Client: What surface of the target, a bacterial DUF6922 domain-containing protein, does this 93-residue minibinder cover?

The target sequence: MRKLPYFLEKYFWDVDFPGIDKKTYSAFIIERILEFGDKKSIRWMMNSFNLDEIKEVIIASRILSKKSANFWQIIFKIERDNILCFRKPSLQKQKMIWKY

The starting binder: DDEAAFSIQGLYDAFARIPGIDDGKEITEETKKLRESIVSEAKAKLRKLLKKAKENGDSKKVKTYELMIELFSLMLGGSKDQIRSVLLQIILN

The two are predicted to dock like this:
Amino acid sequence: MRKLPYFLEKYFWDVDFPGIDKKTYSAFIIERILEFGDKKSIRWMMNSFNLDEIKEVIIASRILSKKSANFWQIIFKIERDNILCFRKPSLQKQKMIWKY
Amino acid sequence: DDEAAFSIQGLYDAFARIPGIDDGKEITEETKKLRESIVSEAKAKLRKLLKKAKENGDSKKVKTYELMIELFSLMLGGSKDQIRSVLLQIILN
Repeated sequence: MRKLPYFLEKYFWDVDFPGIDKKTYSAFIIERILEFGDKKSIRWMMNSFNLDEIKEVIIASRILSKKSANFWQIIFKIERDNILCFRKPSLQKQKMIWKY
Repeated sequence: DDEAAFSIQGLYDAFARIPGIDDGKEITEETKKLRESIVSEAKAKLRKLLKKAKENGDSKKVKTYELMIELFSLMLGGSKDQIRSVLLQIILN
């Protein structure tokens, strides 16, 4: 268990920052830094988490903005079709669920 | 201000405003002219910031703004690999 460095506190305005454990809340931390982080925070993220962890957050996040995901998929060489926030619901699912 | 426009988040906005940059698809002449206008405006602002950074002796800002000028030039026709390389240099600088 590791506490977050103090310079990240500004990105976690809505939670108890001292209570954030890096290991338990890794996806949440990565999402916030990808969305809001400055260069220092981004470098810390890249040194603190595996590349695969960061990629998985970009792919699976429901919260990351489309602008942020667009930028980061270039950096991490992620196929756009793999990124949840870019995908339309399947036409089959969409027809079955949303006709009404 | 101009410095905030070239933060990391400012780059998210710039990439979102430049049509077709990430997919390599054929673009219309109208879209091409829009890219050129956006890039020209960004580079003019960056040159002002670069001048101030040089006057202040701020070598990290100098390198960052030089890299950003290169980045916006690449948005007119550079490869995705070239764009990624420069972005990583900006982040790591």

Consultant: A mostly helical patch, where the target's Ile42, Phe71, Trp72, Ile74 and Ile75 form a hydrophobic surface bordered by Lys39, Arg43, Lys67 and Lys77. The binder covers it mainly with its second and fifth helices. All structures and binding changes here are computed predictions, not observations. Each mutant carries swaps in the binder and is compared with the template, the best design so far.

Client: Does Thr64Gln+Arg84Glu weaken or strengthen the binder's grip?

Consultant: It is predicted to weaken it. Gln64 keeps the hydrogen bond to target Lys39. Glu84 turns a like-charge pairing with target Lys77 into a salt bridge, but gives up arginine's packing on target Ile74 and Ile75 and its bond to the Ile74 backbone. Those may matter more than matching the charge.

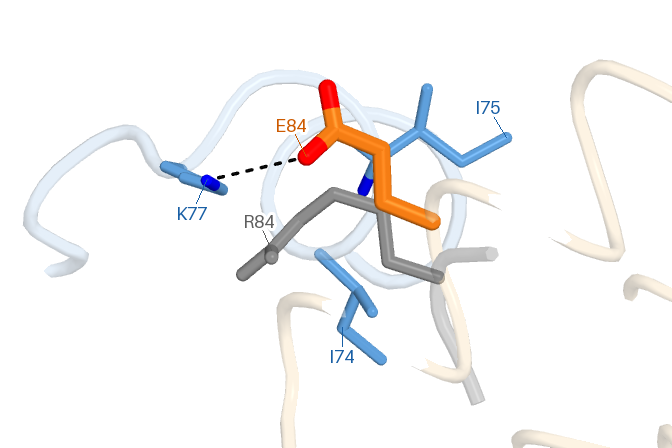
Arg84Glu beside target Ile74, Ile75 and Lys77, with the old side chain gray, the new one orange and target residues blue. Throughout, dashed lines are the polar contacts of just the one model drawn; the description keeps to bonds found in a majority of the models.

Client: Would you expect Phe15Met+Leu92Asn to bind less well than the template?

Consultant: No, better binding is expected, and this becomes the template. Met15 keeps phenylalanine's contact with target Phe71 but not with Ile74, while Asn92 only grazes target Arg43, where leucine packs. Meanwhile, binder Asp81 pairs with target Lys77 and binder Ile83 settles against target Ile74. Flexible methionine may let the fifth helix seat better, though neither swap can be credited alone.

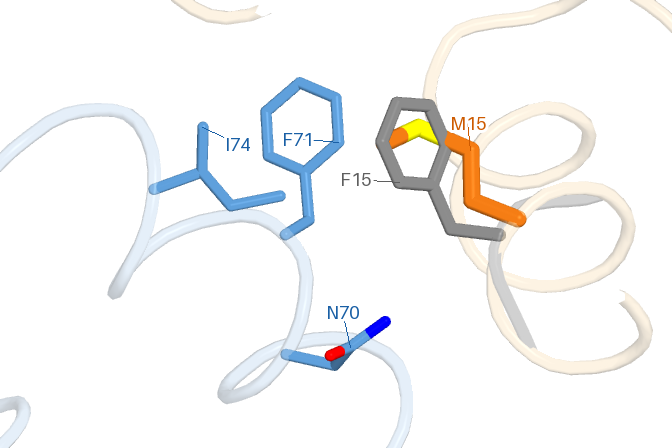
Phe15Met beside target Asn70, Phe71 and Ile74.

Client: Suppose we introduce Gln9Ile+Leu87Arg. What happens to binding?

Consultant: It is predicted to weaken greatly, and no reliable bound arrangement emerges. Binder Gln9 hydrogen-bonds to the backbone of target Glu35, Phe36 and Gly37, which an isoleucine side chain cannot do. Arg87 would put a charge where leucine rests on target Phe71, Ile74 and Ile75. Either could be responsible.

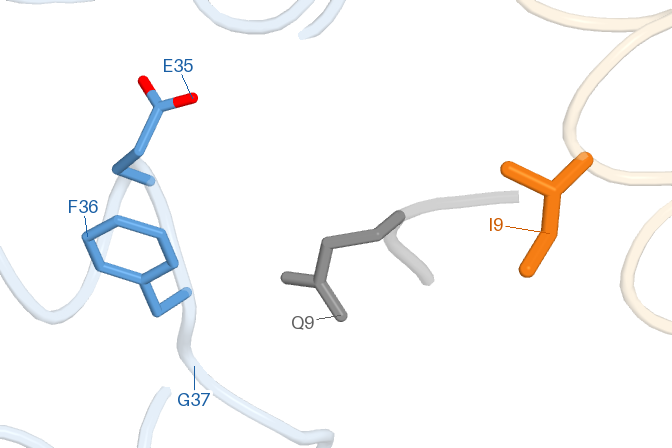
Gln9Ile, laid onto the template's pose, beside target Glu35, Phe36 and Gly37.

Client: Does Tyr12Leu+Ile91Phe leave affinity intact?

Consultant: No, predicted affinity drops sharply. Leu12 still touches target Ser68 and Phe71 but lacks the hydroxyl that bonds to target Trp72 and the Leu34 backbone. Phe91 keeps target Ile42 and reaches Lys39, but loses isoleucine's packing on Phe71 and Trp72, perhaps because the ring fits that space poorly.

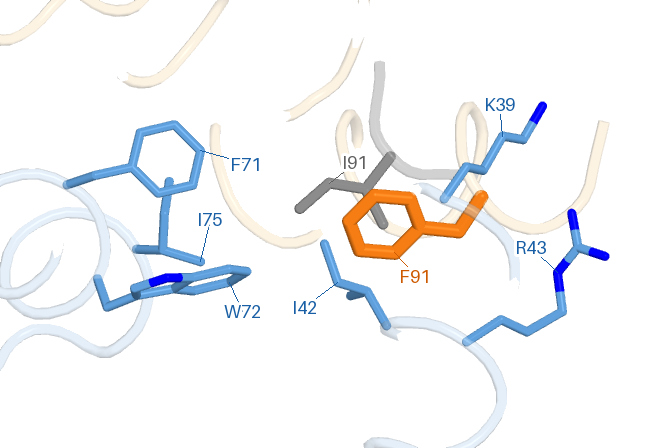
Ile91Phe among target Lys39, Ile42, Arg43, Phe71, Trp72 and Ile75.

Client: Is the grip stronger or weaker with Asp13Ala+Lys48Glu?

Consultant: Much weaker, by prediction. Ala13 forfeits the salt bridge to target Lys67, and the fifth helix loses some packing on target Ile42 and Ile74. Binder position 48 has no lasting target contact either way, so the salt bridge is the likelier cause, although an indirect effect remains possible.

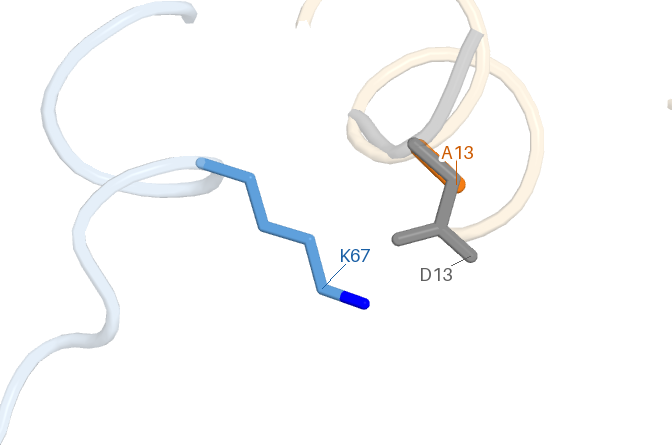
Asp13Ala beside target Lys67.

Client: Should we expect poorer binding from Gln9Lys+Leu87Ala?

Consultant: Yes, far poorer binding is predicted. Lys9 makes none of glutamine's bonds to the target backbone. Ala87 merely brushes target Ile75, and seems too short to cover the hydrophobic surface that leucine does.

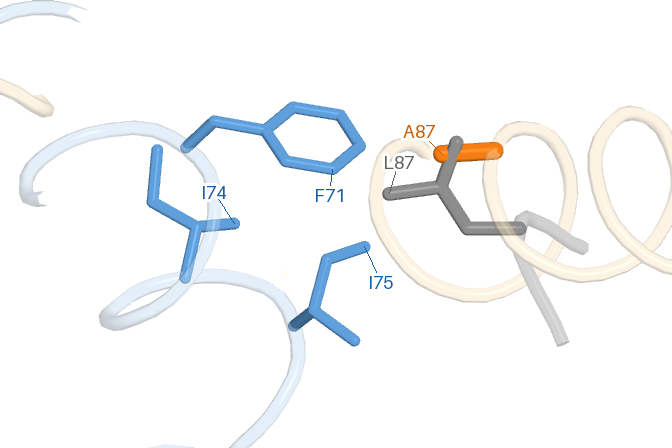
Leu87Ala beside target Phe71, Ile74 and Ile75.

Client: What would Lys80Glu+Ile90Val do?

Consultant: Predicted binding would fall steeply. Binder Lys80 only skims target Gln73 and Ile74, whereas Glu80 forms a salt bridge with target Lys55 and packs on Phe76 and Lys77. Val90, like isoleucine, hardly meets target Lys39. Elsewhere, binder Tyr12, Asp22 and Thr64 lose contacts with target Lys67, Arg80 and Lys39, respectively, so the new pairing may come at the expense of the wider fit.

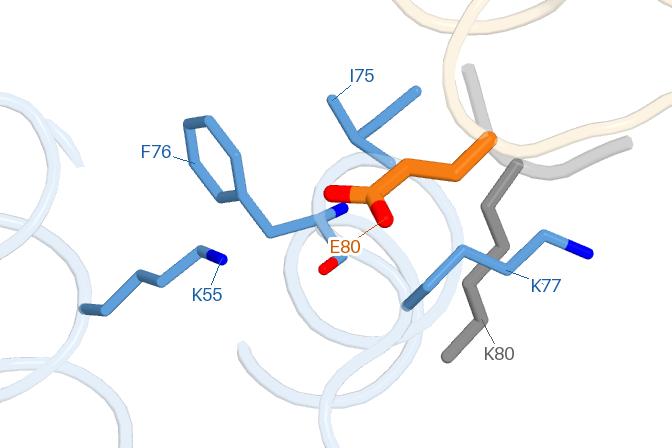
Lys80Glu, with the old binder laid onto the new pose, beside target Lys55, Ile75, Phe76 and Lys77.

Client: Is affinity preserved with Asp22Gly+Ser85Asp?

Consultant: Predicted affinity actually increases, making this the template. Gly22, in a binder loop, gives up the salt bridge to target Arg80, and binder Leu87 loses target Ile74. Neither Ser85 nor Asp85 holds a target contact. The contacts do not explain the gain.

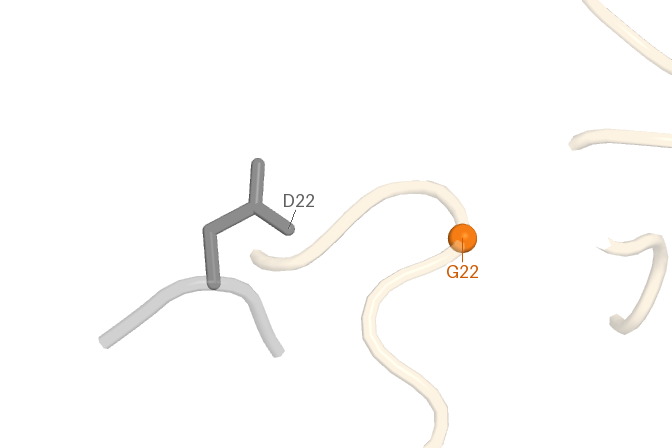
Asp22Gly, with the old binder laid onto the new pose and no target residue close enough to draw.

Client: Does Gln9Glu+Ile21Val loosen or tighten the grip?

Consultant: It loosens the modelled grip. Glu9 has glutamine's shape but lacks its amide hydrogen-bond donor, which probably explains why it only grazes target Glu35 and Phe36. Val21, in the loop, loses just a faint touch on target Ile74.

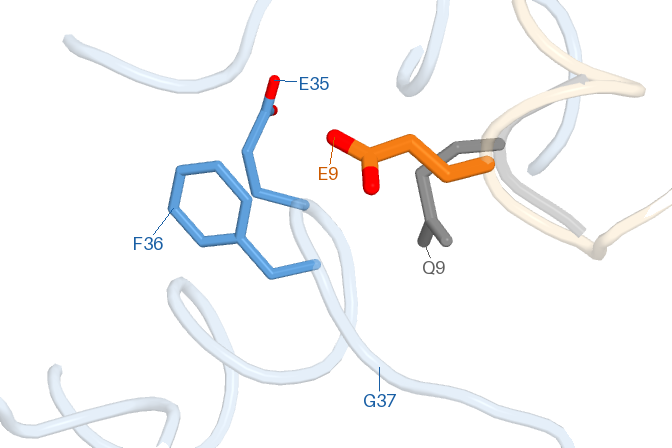
Gln9Glu beside target Glu35, Phe36 and Gly37.

Client: Would Ile21Met+Ile91Gln be expected to bind less well?

Consultant: Yes, it is predicted to bind much more weakly, with no dependable pose. Binder Ile21 is marginal to the interface, but Ile91 packs on target Ile42 and Phe71. A polar amide in that greasy site is the more plausible cause.

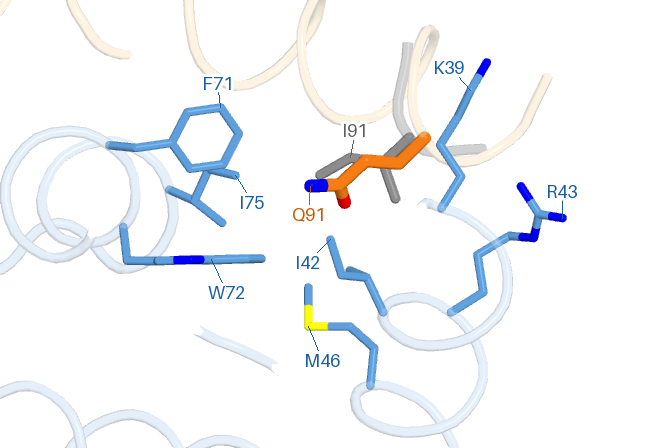
Ile91Gln, laid onto the template's pose, among target Lys39, Ile42, Arg43, Met46, Phe71, Trp72 and Ile75.

Client: Suppose the swaps are Tyr12Ala+Arg84Met?

Consultant: Predicted binding weakens severely. Ala12 retains only target Phe71 from tyrosine's broad network, and nearby binder Gln9 loses its bonds to target Glu35 and Phe36. Met84 still packs on target Ile75 and Lys77, but loses Ile74 and the bond to the Ile75 backbone. Tyrosine may help position Gln9 as well as making its own contacts.

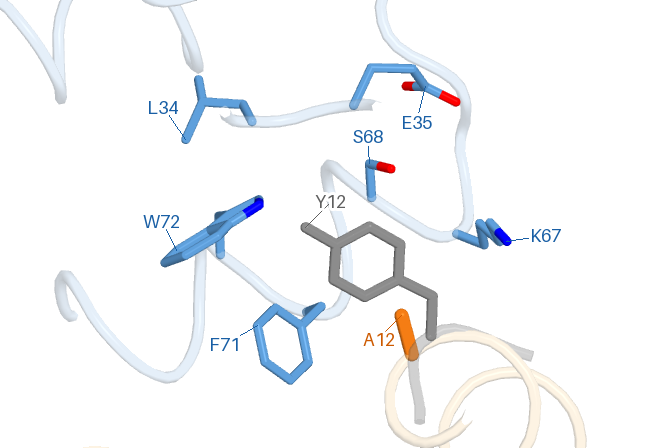
Tyr12Ala among target Leu34, Glu35, Lys67, Ser68, Phe71 and Trp72.

Client: Does affinity hold up under Tyr12Asn+Arg84Tyr?

Consultant: No, computed affinity falls a long way, and the binder shifts on the target. Asn12 bonds to target Ser68 but no longer to Leu34 or Trp72, suggesting that polarity without tyrosine's reach is insufficient. Tyr84 packs on target Ile75 and Phe76 without arginine's backbone bond, and binder Gln9 again loses its bonds to target Glu35 and Phe36.

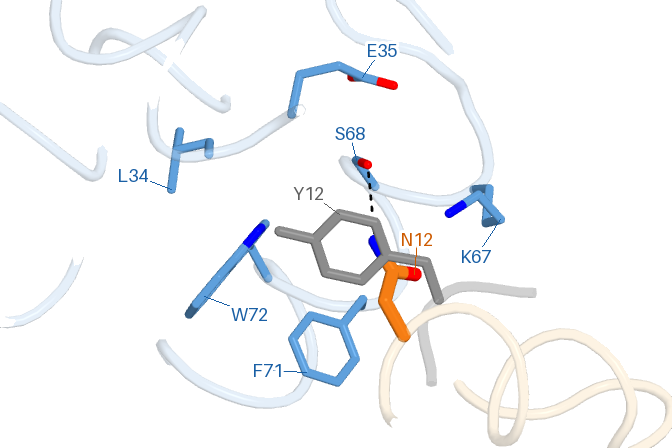
Tyr12Asn among target Leu34, Glu35, Lys67, Ser68, Phe71 and Trp72.

Client: Which way does Ala44Ser+Asn92Gln move the grip?

Consultant: Neither way: the predicted grip is essentially unchanged, so the template stays. Binder position 44 remains out of steady contact. The longer Gln92 packs on target Arg43, while binder Ile91 loses target Phe71. These changes may offset each other, or simply matter little.

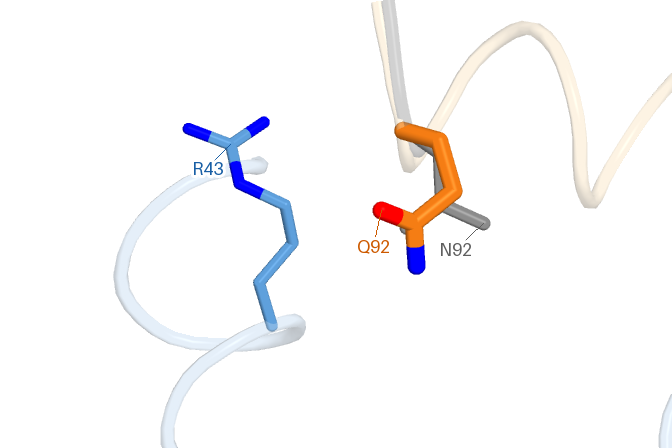
Asn92Gln beside target Arg43.

Client: Is Ile8Phe+Leu11His predicted to bind less well than the template?

Consultant: Yes, a large loss is predicted, and the binder finds no convincing placement. Binder Ile8 packs on target Lys39 and Ile42, and Leu11 on target Phe71. Phenylalanine may crowd the first site, and histidine may be too polar for the second.

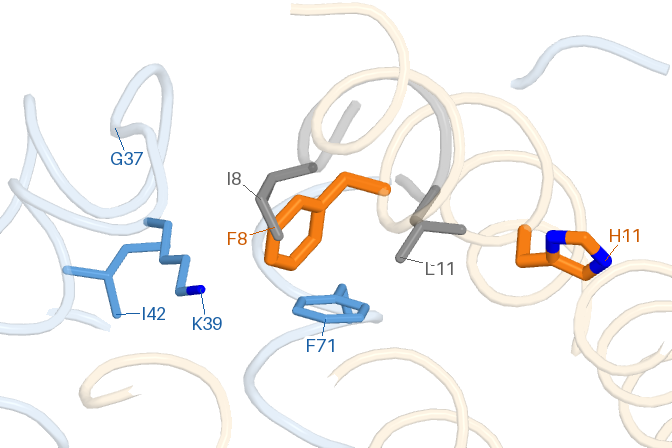
Ile8Phe and Leu11His beside target Gly37, Lys39, Ile42 and Phe71.

Client: What happens if we introduce Ile90Met+Ile91Met?

Consultant: Binding is predicted to weaken considerably. Position 90 goes from grazing target Lys39 to a backbone hydrogen bond with it. Met91 packs on target Phe71, Trp72 and Ile75, but loses Ile42 and the backbone bond to Arg43. Binder Met15, Thr64 and Ile83 also lose contacts. Being hydrophobic is apparently not enough here, and isoleucine's compact, branched shape may matter.

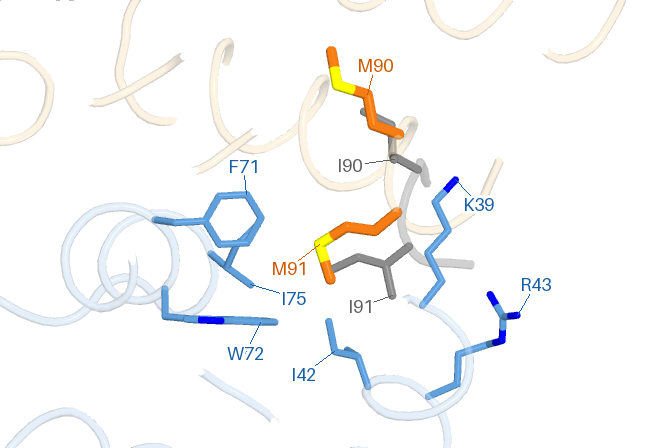
Ile90Met and Ile91Met among target Lys39, Ile42, Arg43, Phe71, Trp72 and Ile75.

Client: Does Ile8Phe+Ile91Glu keep affinity intact?

Consultant: No, predicted affinity plunges, leaving no trustworthy pose. Both template isoleucines pack on target Ile42. These swaps would put a bulky ring and a charge against that hydrophobic residue, and either might disrupt the fit.

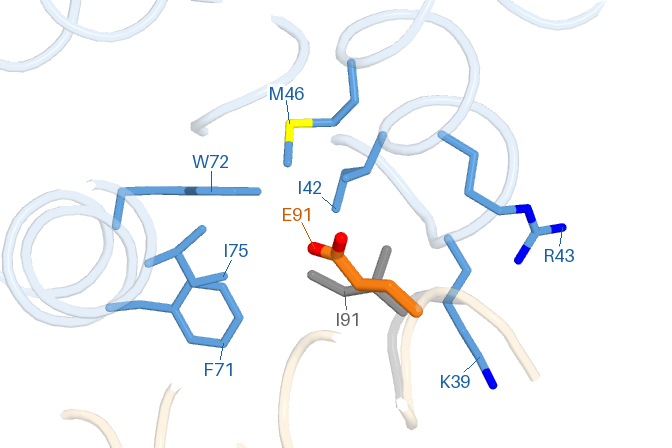
Ile91Glu, laid onto the template's pose, among target Lys39, Ile42, Arg43, Met46, Phe71, Trp72 and Ile75.

Client: Which design comes out best overall?

Consultant: The one carrying Phe15Met+Asp22Gly+Ser85Asp+Leu92Asn. It is predicted to bind far better than the start, with a confidently modelled interface.

Its sequence: DDEAAFSIQGLYDAMARIPGIGDGKEITEETKKLRESIVSEAKAKLRKLLKKAKENGDSKKVKTYELMIELFSLMLGGSKDQIRDVLLQIINN

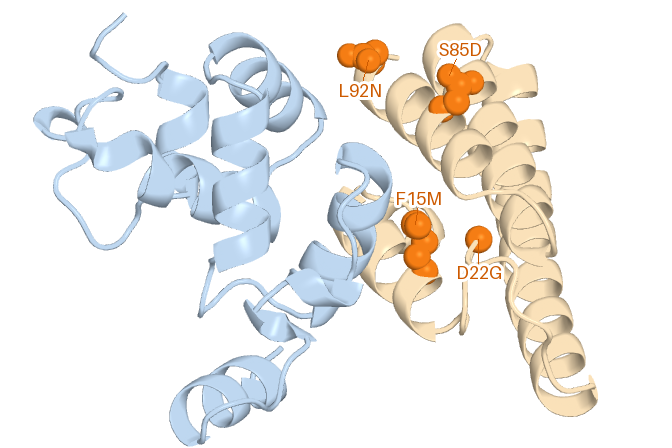
The final complex, with the target pale blue, the binder pale orange and side chains that differ from the start as orange spheres.

Client: So what does this target want from a binder?

Consultant: The predictions favor aliphatic side chains over its hydrophobic patch: binder Ile8 and Ile91 on target Ile42, binder Leu11, Met15, Leu87 and Ile91 around target Phe71, and binder Ile83 on target Ile74. They also favor well-placed hydrogen bonds, from binder Gln9 to the target backbone at Glu35 through Gly37, and from the long, aromatic Tyr12 to target Leu34 and Trp72. At the rim, they favor keeping binder Asp13 against target Lys67, and binder Arg84 along target Ile74 and Ile75 despite the like charge nearby. Binder position 92 appears to tolerate either amide.

They disfavor replacing Gln9, shrinking Tyr12, adding bulk at binder positions 8 or 91, putting polar groups at 11, 87 or 91, shortening Leu87, and trading established contacts for a new salt bridge. Since the swaps come in pairs, each single-position preference remains an inference.